# Tuning a minibinder against a Vibrio DUF952 protein

The starting design is a helical minibinder of 70 residues, and its target is a DUF952 domain-containing protein from Vibrio.

Target sequence: MLYHLLTKDDYRKYESTEYYKPASFKNDGFIHLAYKEQVQKILDCFFVGVNEVYLLEIDINAVAQSLKDEPPAGIVDNGVLYPHLYSPLWKQAVVKTIRLVTDSAGALKANL

Starting binder: MRRARLDTPQGRRLMRRMGFRPDAGREAFEAYFDAWLDRHGIDDPDALSDEELERAMREALEEMRARYSQ

Computed backbone of the complex, before any changes:
Amino acid sequence: MLYHLLTKDDYRKYESTEYYKPASFKNDGFIHLAYKEQVQKILDCFFVGVNEVYLLEIDINAVAQSLKDEPPAGIVDNGVLYPHLYSPLWKQAVVKTIRLVTDSAGALKANL
Amino acid sequence: MRRARLDTPQGRRLMRRMGFRPDAGREAFEAYFDAWLDRHGIDDPDALSDEELERAMREALEEMRARYSQ
């Protein structure tokens, strides 16, 4: 399974489309995804100060032909590759949506 | 190896106020913000007031996040 992380506002945009493109897609040409074990790092680096995040759980088989594992963007490159999706995200490729909210210490924890 | 320009008492205090935890996310933001300062012609963030620096840091954080989730 692959994951994509959205703020509440971006999730509302996702809900209204059959093929979702984040605003960054125009410049990057791909969508940032993460494997299960990478989700917490993305929360920690990119979702600072955010109290509500939506995880889209994506069937890897539905998107496999457009995936490339590449060095991370916007975080320290430690030799770990991240999945990049070189197409819009087809809504039917999403099998589940998980809503995360901050705990009592103000942290977002992925319980995957 | 150069130290991040936010690796100062002021920078660490403001990152804490913005919601950065001690164990995660700071290094990535520090590197991004150094590039942001260069693009905006700001050599020394310590010359900024706390309010000015925090405003710059919030703008940079929103920019960094937009690339990933928007």
């Amino acid at each position: 399974m692959l994951y994509h992380l959205l703020t509440k506002d971006d999730y509302r945009k996702y809900e209204s489309t059959e093929y979702y493109k984040p605003a960054s897609f125009k410049n990057d040409g791909f969508i940032h995804l993460a494997y299960k074990e990478q989700v917490q790092k993305i929360l920690d680096c990119f979702f600072v100060g955010v109290n509500e995040v939506y995880l889209l759980e994506i069937d890897i088989n539905a998107v496999a032909q457009s995936l490339k594992d590449e060095p991370p963007a916007g975080i320290v490159d430690n030799g770990v590759l991240y999945p990049h999706l070189y197409s819009p995200l087809w809504k039917q490729a999403v099998v589940k949506t998980i809503r995360l909210v901050t705990d009592s210490a103000g942290a977002l924890k992925a319980n995957l | 190896m150069r130290r991040a320009r936010l690796d100062t008492p002021q920078g660490r205090r403001l990152m804490r106020r913005m919601g950065f935890r001690p164990d995660a996310g700071r290094e990535a933001f520090e590197a991004y913000f150094d590039a942001w300062l260069d693009r905006h012609g700001i050599d020394d963030p310590d010359a900024l007031s706390d309010e000015e620096l925090e405003r710059a840091m919030r703008e940079a954080l929103e920019e960094m996040r937009a690339r990933y989730s928007q």

Every structure and outcome here reflects a prediction model's view of the interface, not a lab measurement.

The binder sits around a short target helix and the loop after it, from Ile42 to Val50. Binder Phe20 and Arg21 reach this stretch from a loop, while Ala24 and Ala28 meet it from helix 2. Helix 3 adds Leu61, Met64, Arg65 and Tyr68, and the binder's tail extends toward target Asp10 and Ala23. Each mutant is made from the current lead, the best design so far, and compared with it.

## Around target Asp44, Phe46 and Val48

Is the R21N, A24S, L61M mutant predicted to be the better binder here?

Prediction: No, it is predicted to be worse. In the starting design, binder Arg21 forms a salt bridge with target Asp44, Ala24 rests against that same aspartate, and Leu61 lies on target Val48. Neutral asparagine cannot keep the salt bridge, which may matter. But the model cannot place this mutant reliably, and any of the three substitutions could be responsible.

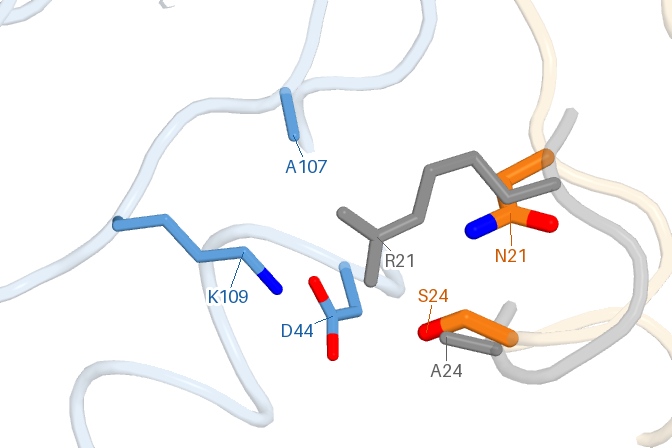
R21N and A24S laid onto the earlier pose near target Asp44, Ala107 and Lys109, with old side chains in gray, new ones in orange and target residues in blue. Here and below, any dashes link polar atoms that lie close in one sampled model; some don't hold up in repeat predictions, and the text doesn't count them.

Would R65L likely compromise the binder's hold on the target?

Prediction: Yes, and probably severely. Binder Arg65 hydrogen bonds to the backbone of target Phe46 and Val48 and leans on target Val50. Leucine offers a hydrophobic surface but no side-chain donors, and the mutant has no dependable pose. Losing those hydrogen bonds is the likely cause.

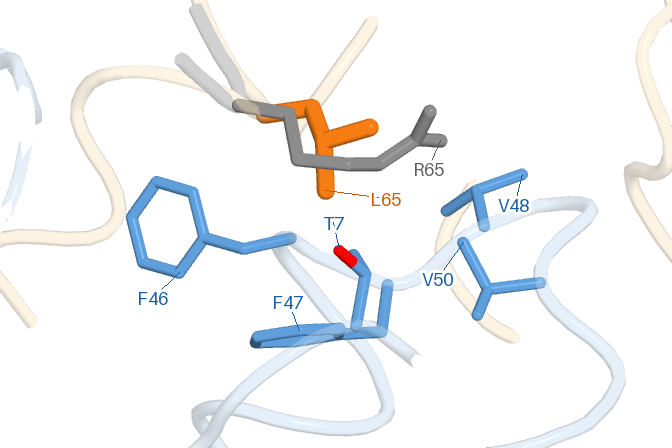
R65L beside target Phe46, Phe47, Val48 and Val50.

Hypothetically, would R65E with A66L make binding worse or better?

Prediction: Far worse, with no trustworthy placement. Glutamate cannot donate the hydrogen bonds that binder Arg65 makes, and its negative charge is a poor match for backbone carbonyl oxygens. Binder Ala66 only grazes target Ser24, so position 65 is the stronger suspect, although A66L may contribute.

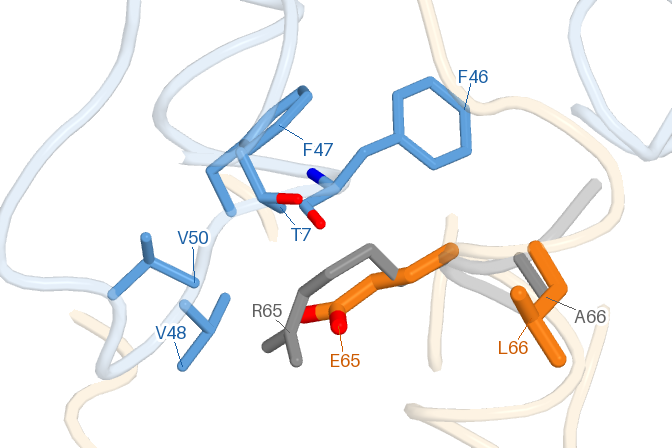
R65E and A66L, with target Thr7, Phe46, Phe47 and Val48.

Is the Y68L mutant predicted to bind better?

Prediction: No, worse. Binder Tyr68 nestles against target His32, Ile42 and Phe46, and with leucine the pose becomes uncertain. A broad, flat ring probably spans these partly aromatic neighbors in a way that a smaller, branched side chain cannot.

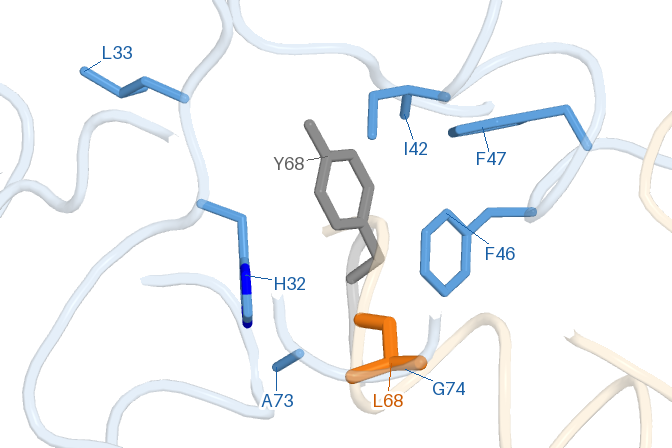
Y68L laid onto the earlier pose among target His32, Ile42 and Phe46.

Would G19Y be expected to loosen the binder's hold?

Prediction: Yes, likely by a lot. Binder Gly19 sits in a loop and just brushes target Val48. With tyrosine there, the model finds no convincing arrangement. The ring may be too large for the space, or the loop may need backbone angles that glycine adopts most easily.

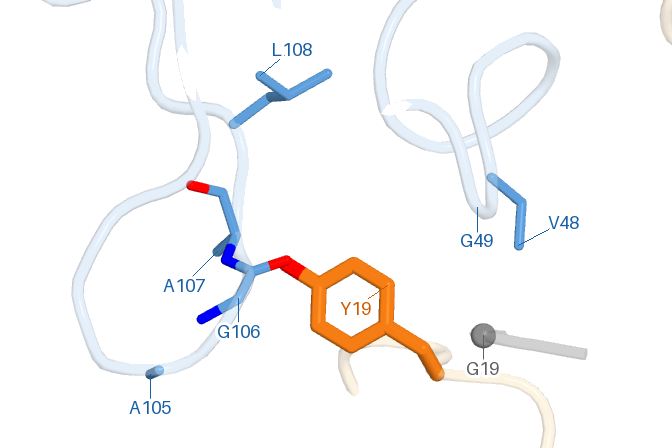
G19Y near target Val48, Gly49 and Ala105 through Leu108.

## The hydrophobic patch at target Cys45, Phe46 and Ile75

Would A28I, hypothetically, make this a worse binder or a better one?

Prediction: Better, and this mutant becomes the current lead. Binder Ile28 touches target Cys45 and Ile75 just as alanine does, but its larger hydrophobic side chain probably fills the space between them more fully.

The binder's far end also adjusts. Its Tyr68 backbone gains a hydrogen bond to target His32, its Ser69 meets target Phe46, and its Gln70 bonds to the backbone of target Leu5. In exchange, binder Arg65, Tyr68 and Gln70 give up packing against target Val50, His32 and Asp10, respectively.

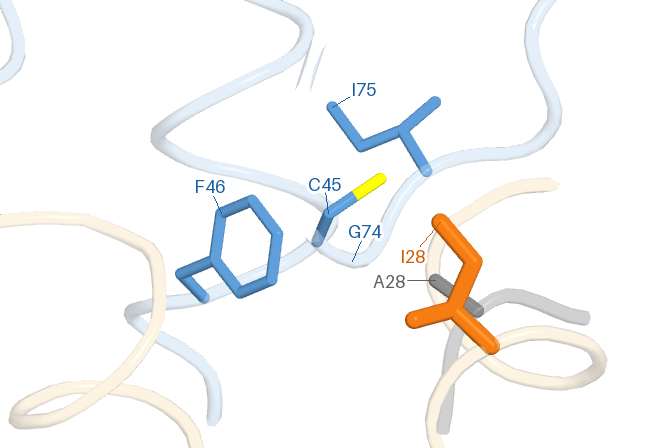
A28I with target Cys45, Phe46, Gly74 and Ile75.

Is M64Y predicted to improve on the current lead?

Prediction: No, it is predicted to be far worse. Binder Met64 lies against target Phe46, whereas the tyrosine mutant cannot be positioned with confidence. Pairing two aromatic rings sounds attractive, but flexible methionine may fit a gap that a rigid ring does not.

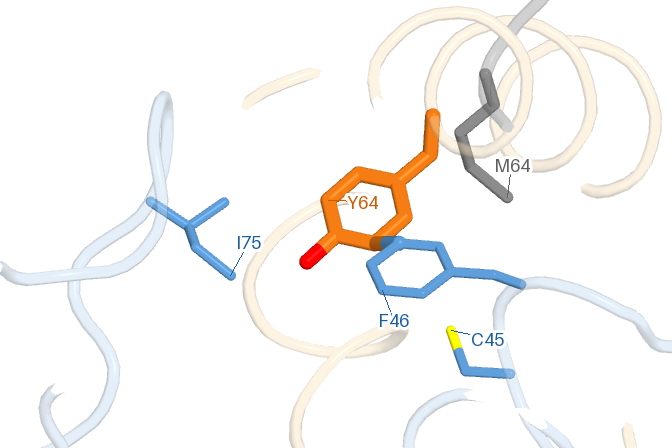
M64Y beside target Cys45, Phe46 and Ile75.

Would A24S with Y68I likely weaken the hold?

Prediction: Yes, probably a great deal. In the current lead, binder Tyr68 covers target Phe46, Ala73 and Gly74, and its backbone bonds to target His32. Isoleucine keeps only the Phe46 contact. Binder Ser24 makes less contact with target Asp44 than alanine does, and binder Ile28 loses target Ile75. The result echoes Y68L, though A24S may share the blame.

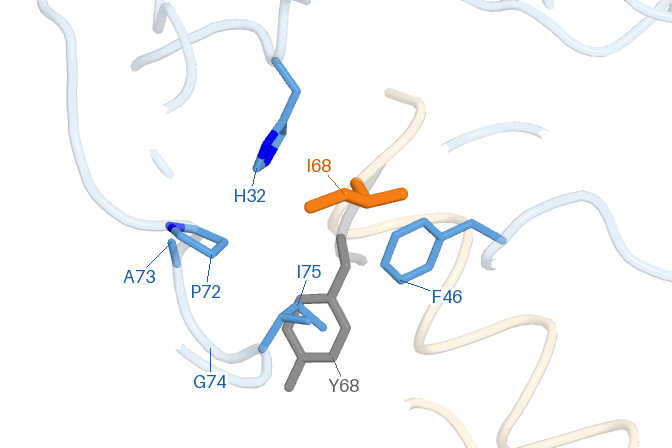
Y68I with target His32, Phe46, Ala73 and Gly74.

Hypothetically, would M64F with Q70A help or hurt binding?

Prediction: It would hurt badly. Binder Phe64 still meets target Phe46, but the pose shifts, and binder Tyr68 loses its links to target His32 and Phe46. At the binder's tip, Gln70 hydrogen bonds with target Leu5 and His32 and rests on target Pro22, while Ala70 makes only a backbone hydrogen bond to target Asp10. New packing by binder Phe20 and Ile28 does not compensate. A ring at 64 again looks unfavorable, but its effect cannot be separated from the loss of glutamine.

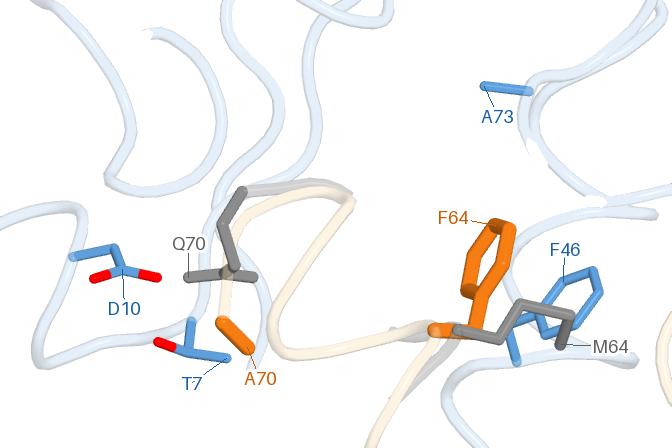
Q70A and M64F near target Thr7, Asp10, Phe46 and Ala73, with the old binder laid onto the new pose.

## Helix 3 beside target His32

Is the R67I mutant predicted to be the better binder?

Prediction: No, worse. Binder Arg67 only skims target Asp28 and His32, whereas Ile67 touches target Ala73 and bonds through its backbone to His32. Its neighbors seem to pay for this. Binder Arg65 loses both its hydrogen bond and its packing with target Phe46, and binder Tyr68 trades its hydrogen bond to His32 for simple packing.

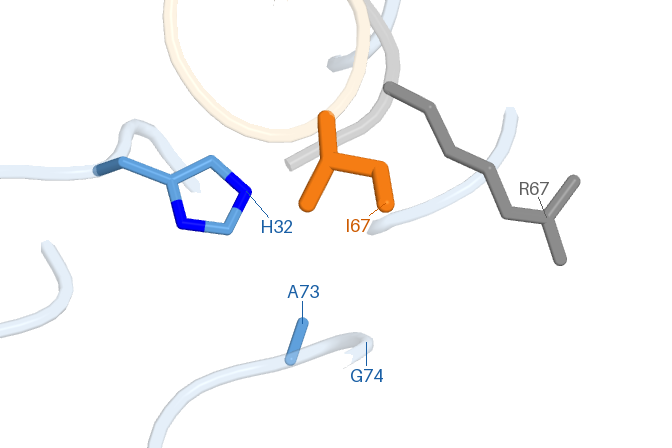
R67I beside target His32, Ala73 and Gly74.

Would R67Q likely compromise the hold?

Prediction: Yes, it likely would. The backbone of binder Gln67 also gains a bond to target His32. Meanwhile binder Tyr68 leaves target Ala73 and Gly74 for Ile42, and binder Ser69 parts from target Phe46. Since a hydrophobic and a polar replacement both fare worse, Arg67 may help position the helix end despite making little contact itself.

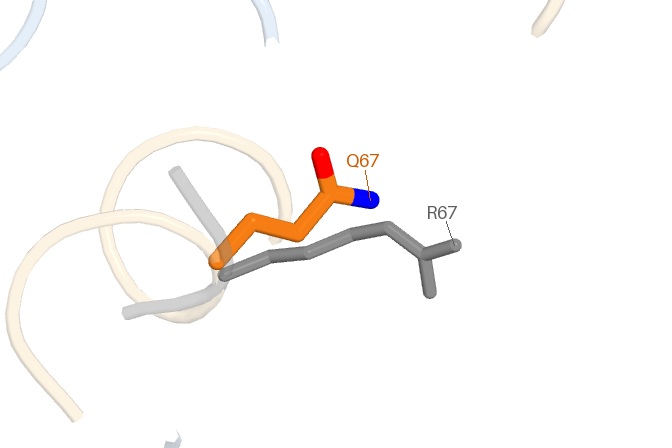
R67Q, with no target residue close enough to be drawn.

## The binder's loop and C-terminal end

Hypothetically, would F20H with G25V make binding worse or better?

Prediction: Far worse, and the pose is unresolved. Binder Phe20 rests on target Val48, a hydrophobic partner less suited to polar histidine. Binder Gly25 lies at the edge of contact with target Asp44 and Cys45, where valine might crowd the interface. Either change could explain the result.

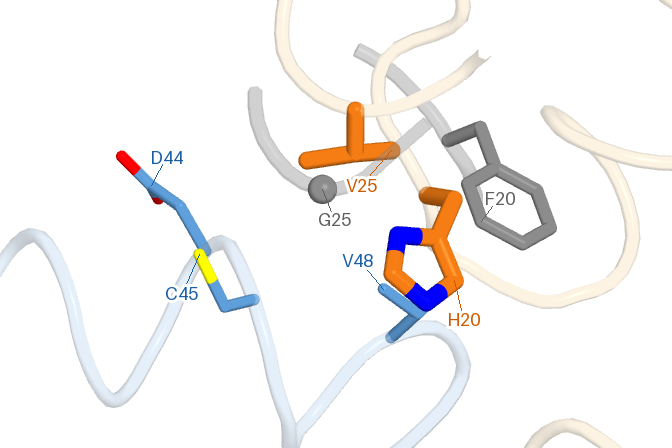
F20H and G25V laid onto the earlier pose near target Asp44, Cys45 and Val48.

Is R21H predicted to give a better binder?

Prediction: No, a far worse one. In the current lead, binder Arg21 lies against target Ala107, close to the positive charge of target Lys109. Histidine should ease that repulsion, yet no reliable pose emerges. Arginine's reach and hydrogen-bonding ability may be worth more than the repulsion costs.

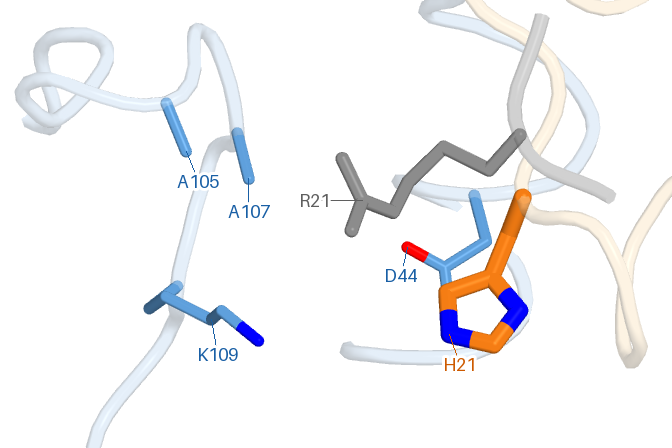
R21H with target Asp44, Ala105, Ala107 and Lys109.

Would P22S with A66G likely loosen the hold?

Prediction: Unlikely; the hold would probably tighten greatly, and both substitutions enter the current lead. The contacts do not explain the gain. Binder Pro22 has no consistent partner and Ser22 only grazes target Asp44, while binder position 66 brushes target Ser24 either way. Replacing proline might let the loop settle more comfortably, but neither substitution is tested alone.

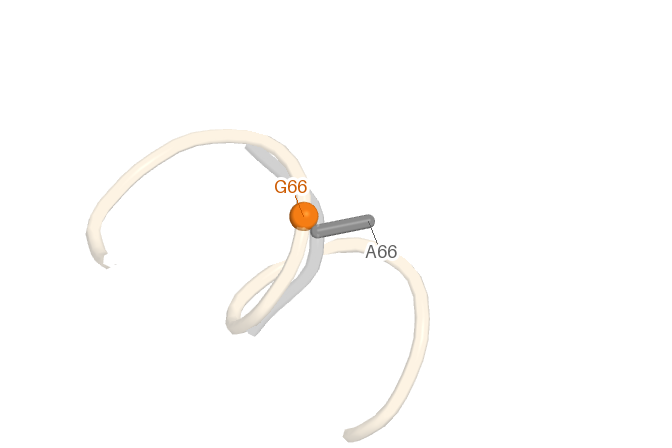
A66G, with no target residue near enough to be shown.

Hypothetically, would I28E, R67Q and S69I together make binding worse or better?

Prediction: Far worse, despite several new contacts. Binder Glu28 keeps target Cys45 and Ile75, loses Gly74, and adds a salt bridge to target Lys41 and a hydrogen bond to the target's Val76 backbone. Binder position 69 moves from target Phe46 to Thr7 and Phe47. Binder Gln67 bonds to target His32, while binder Tyr68 and Gln70 lose their bonds to target His32 and Leu5, respectively.

R67Q is already unfavorable alone, and placing a charge in a hydrophobic patch may add to the cost.

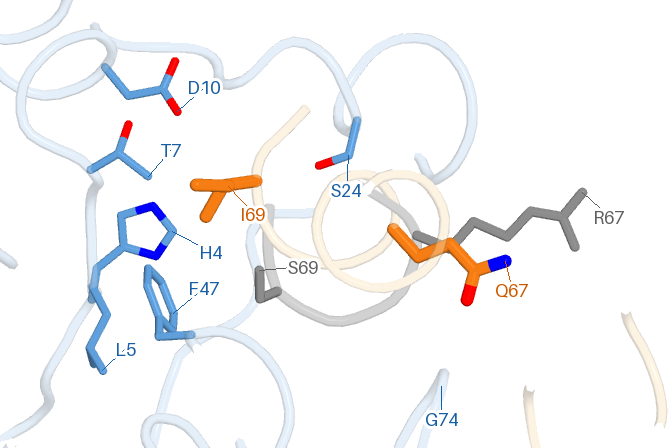
S69I and R67Q near target Leu5, Thr7, Ser24 and Phe47, with the old binder laid onto the new pose.

## Helix 1 and positions away from the target

Is the M18L, W36Y mutant predicted to bind better?

Prediction: No, it is predicted to be comparable, so the current lead stays. Binder position 18 shares a backbone-to-backbone hydrogen bond with target Gly49, which leucine preserves. Neither tryptophan nor tyrosine at binder position 36 makes lasting contact with the target, consistent with the small effect.

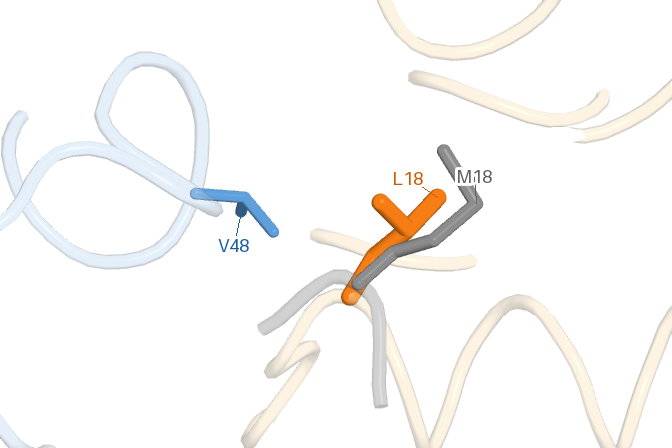
M18L beside target Val48.

Would M18L, A56L and G66A together likely compromise the hold?

Prediction: Unlikely; the hold would probably tighten, and this mutant becomes the current lead. The contacts offer no clear reason. Binder Leu18 keeps the bond to target Gly49, position 56 stays clear of the target, and position 66 still grazes target Ser24. Leu56 might improve the binder's internal packing, and alanine favors a helix more than glycine does, but no single substitution can take the credit.

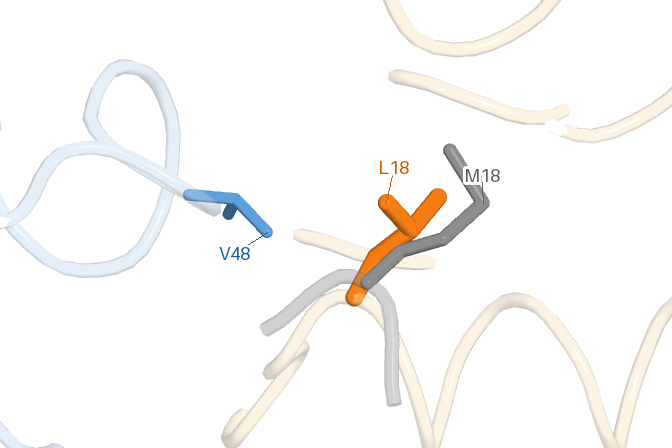
M18L with target Val48 nearby.

## What this target wants from a binder

That last mutant is the best design overall, with a confidently modelled interface and far better predicted binding than the start. It carries M18L, P22S, A28I and A56L, with position 66 back at alanine.

Final binder: MRRARLDTPQGRRLMRRLGFRSDAGREIFEAYFDAWLDRHGIDDPDALSDEELERLMREALEEMRARYSQ

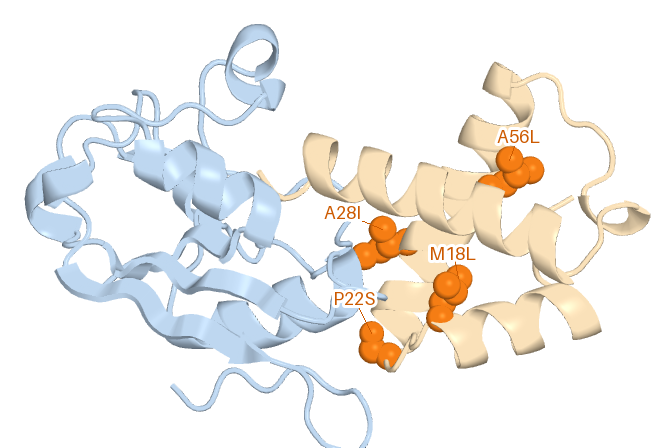
The final complex, with the target in pale blue, the binder in pale orange and the side chains that differ from the start as orange spheres.

The predictions favor well-fitted hydrophobic side chains around the target's short helix. That means isoleucine at binder position 28 against target Cys45, Gly74 and Ile75, flexible methionine at 64 against target Phe46, and tyrosine at 68 across target Phe46, Ala73 and Gly74. Binder Phe20 covers target Val48 alongside them.

Around this patch, they favor long polar side chains that reach the target's backbone. Binder Arg65 bonds to target Phe46 and Val48, binder Arg21 to target Ala105 and Gly106, and binder Gln70 to target Leu5. Single substitutions support both arginines, while the evidence for Phe20 and Gln70 comes only from combined changes.

The predictions argue against a bulky residue at binder Gly19, an aromatic ring at 64, a branched aliphatic side chain at 68, and replacing Arg67 just because it looks idle. They also disfavor new contacts that come at the expense of those already made by binder Arg65 and Tyr68.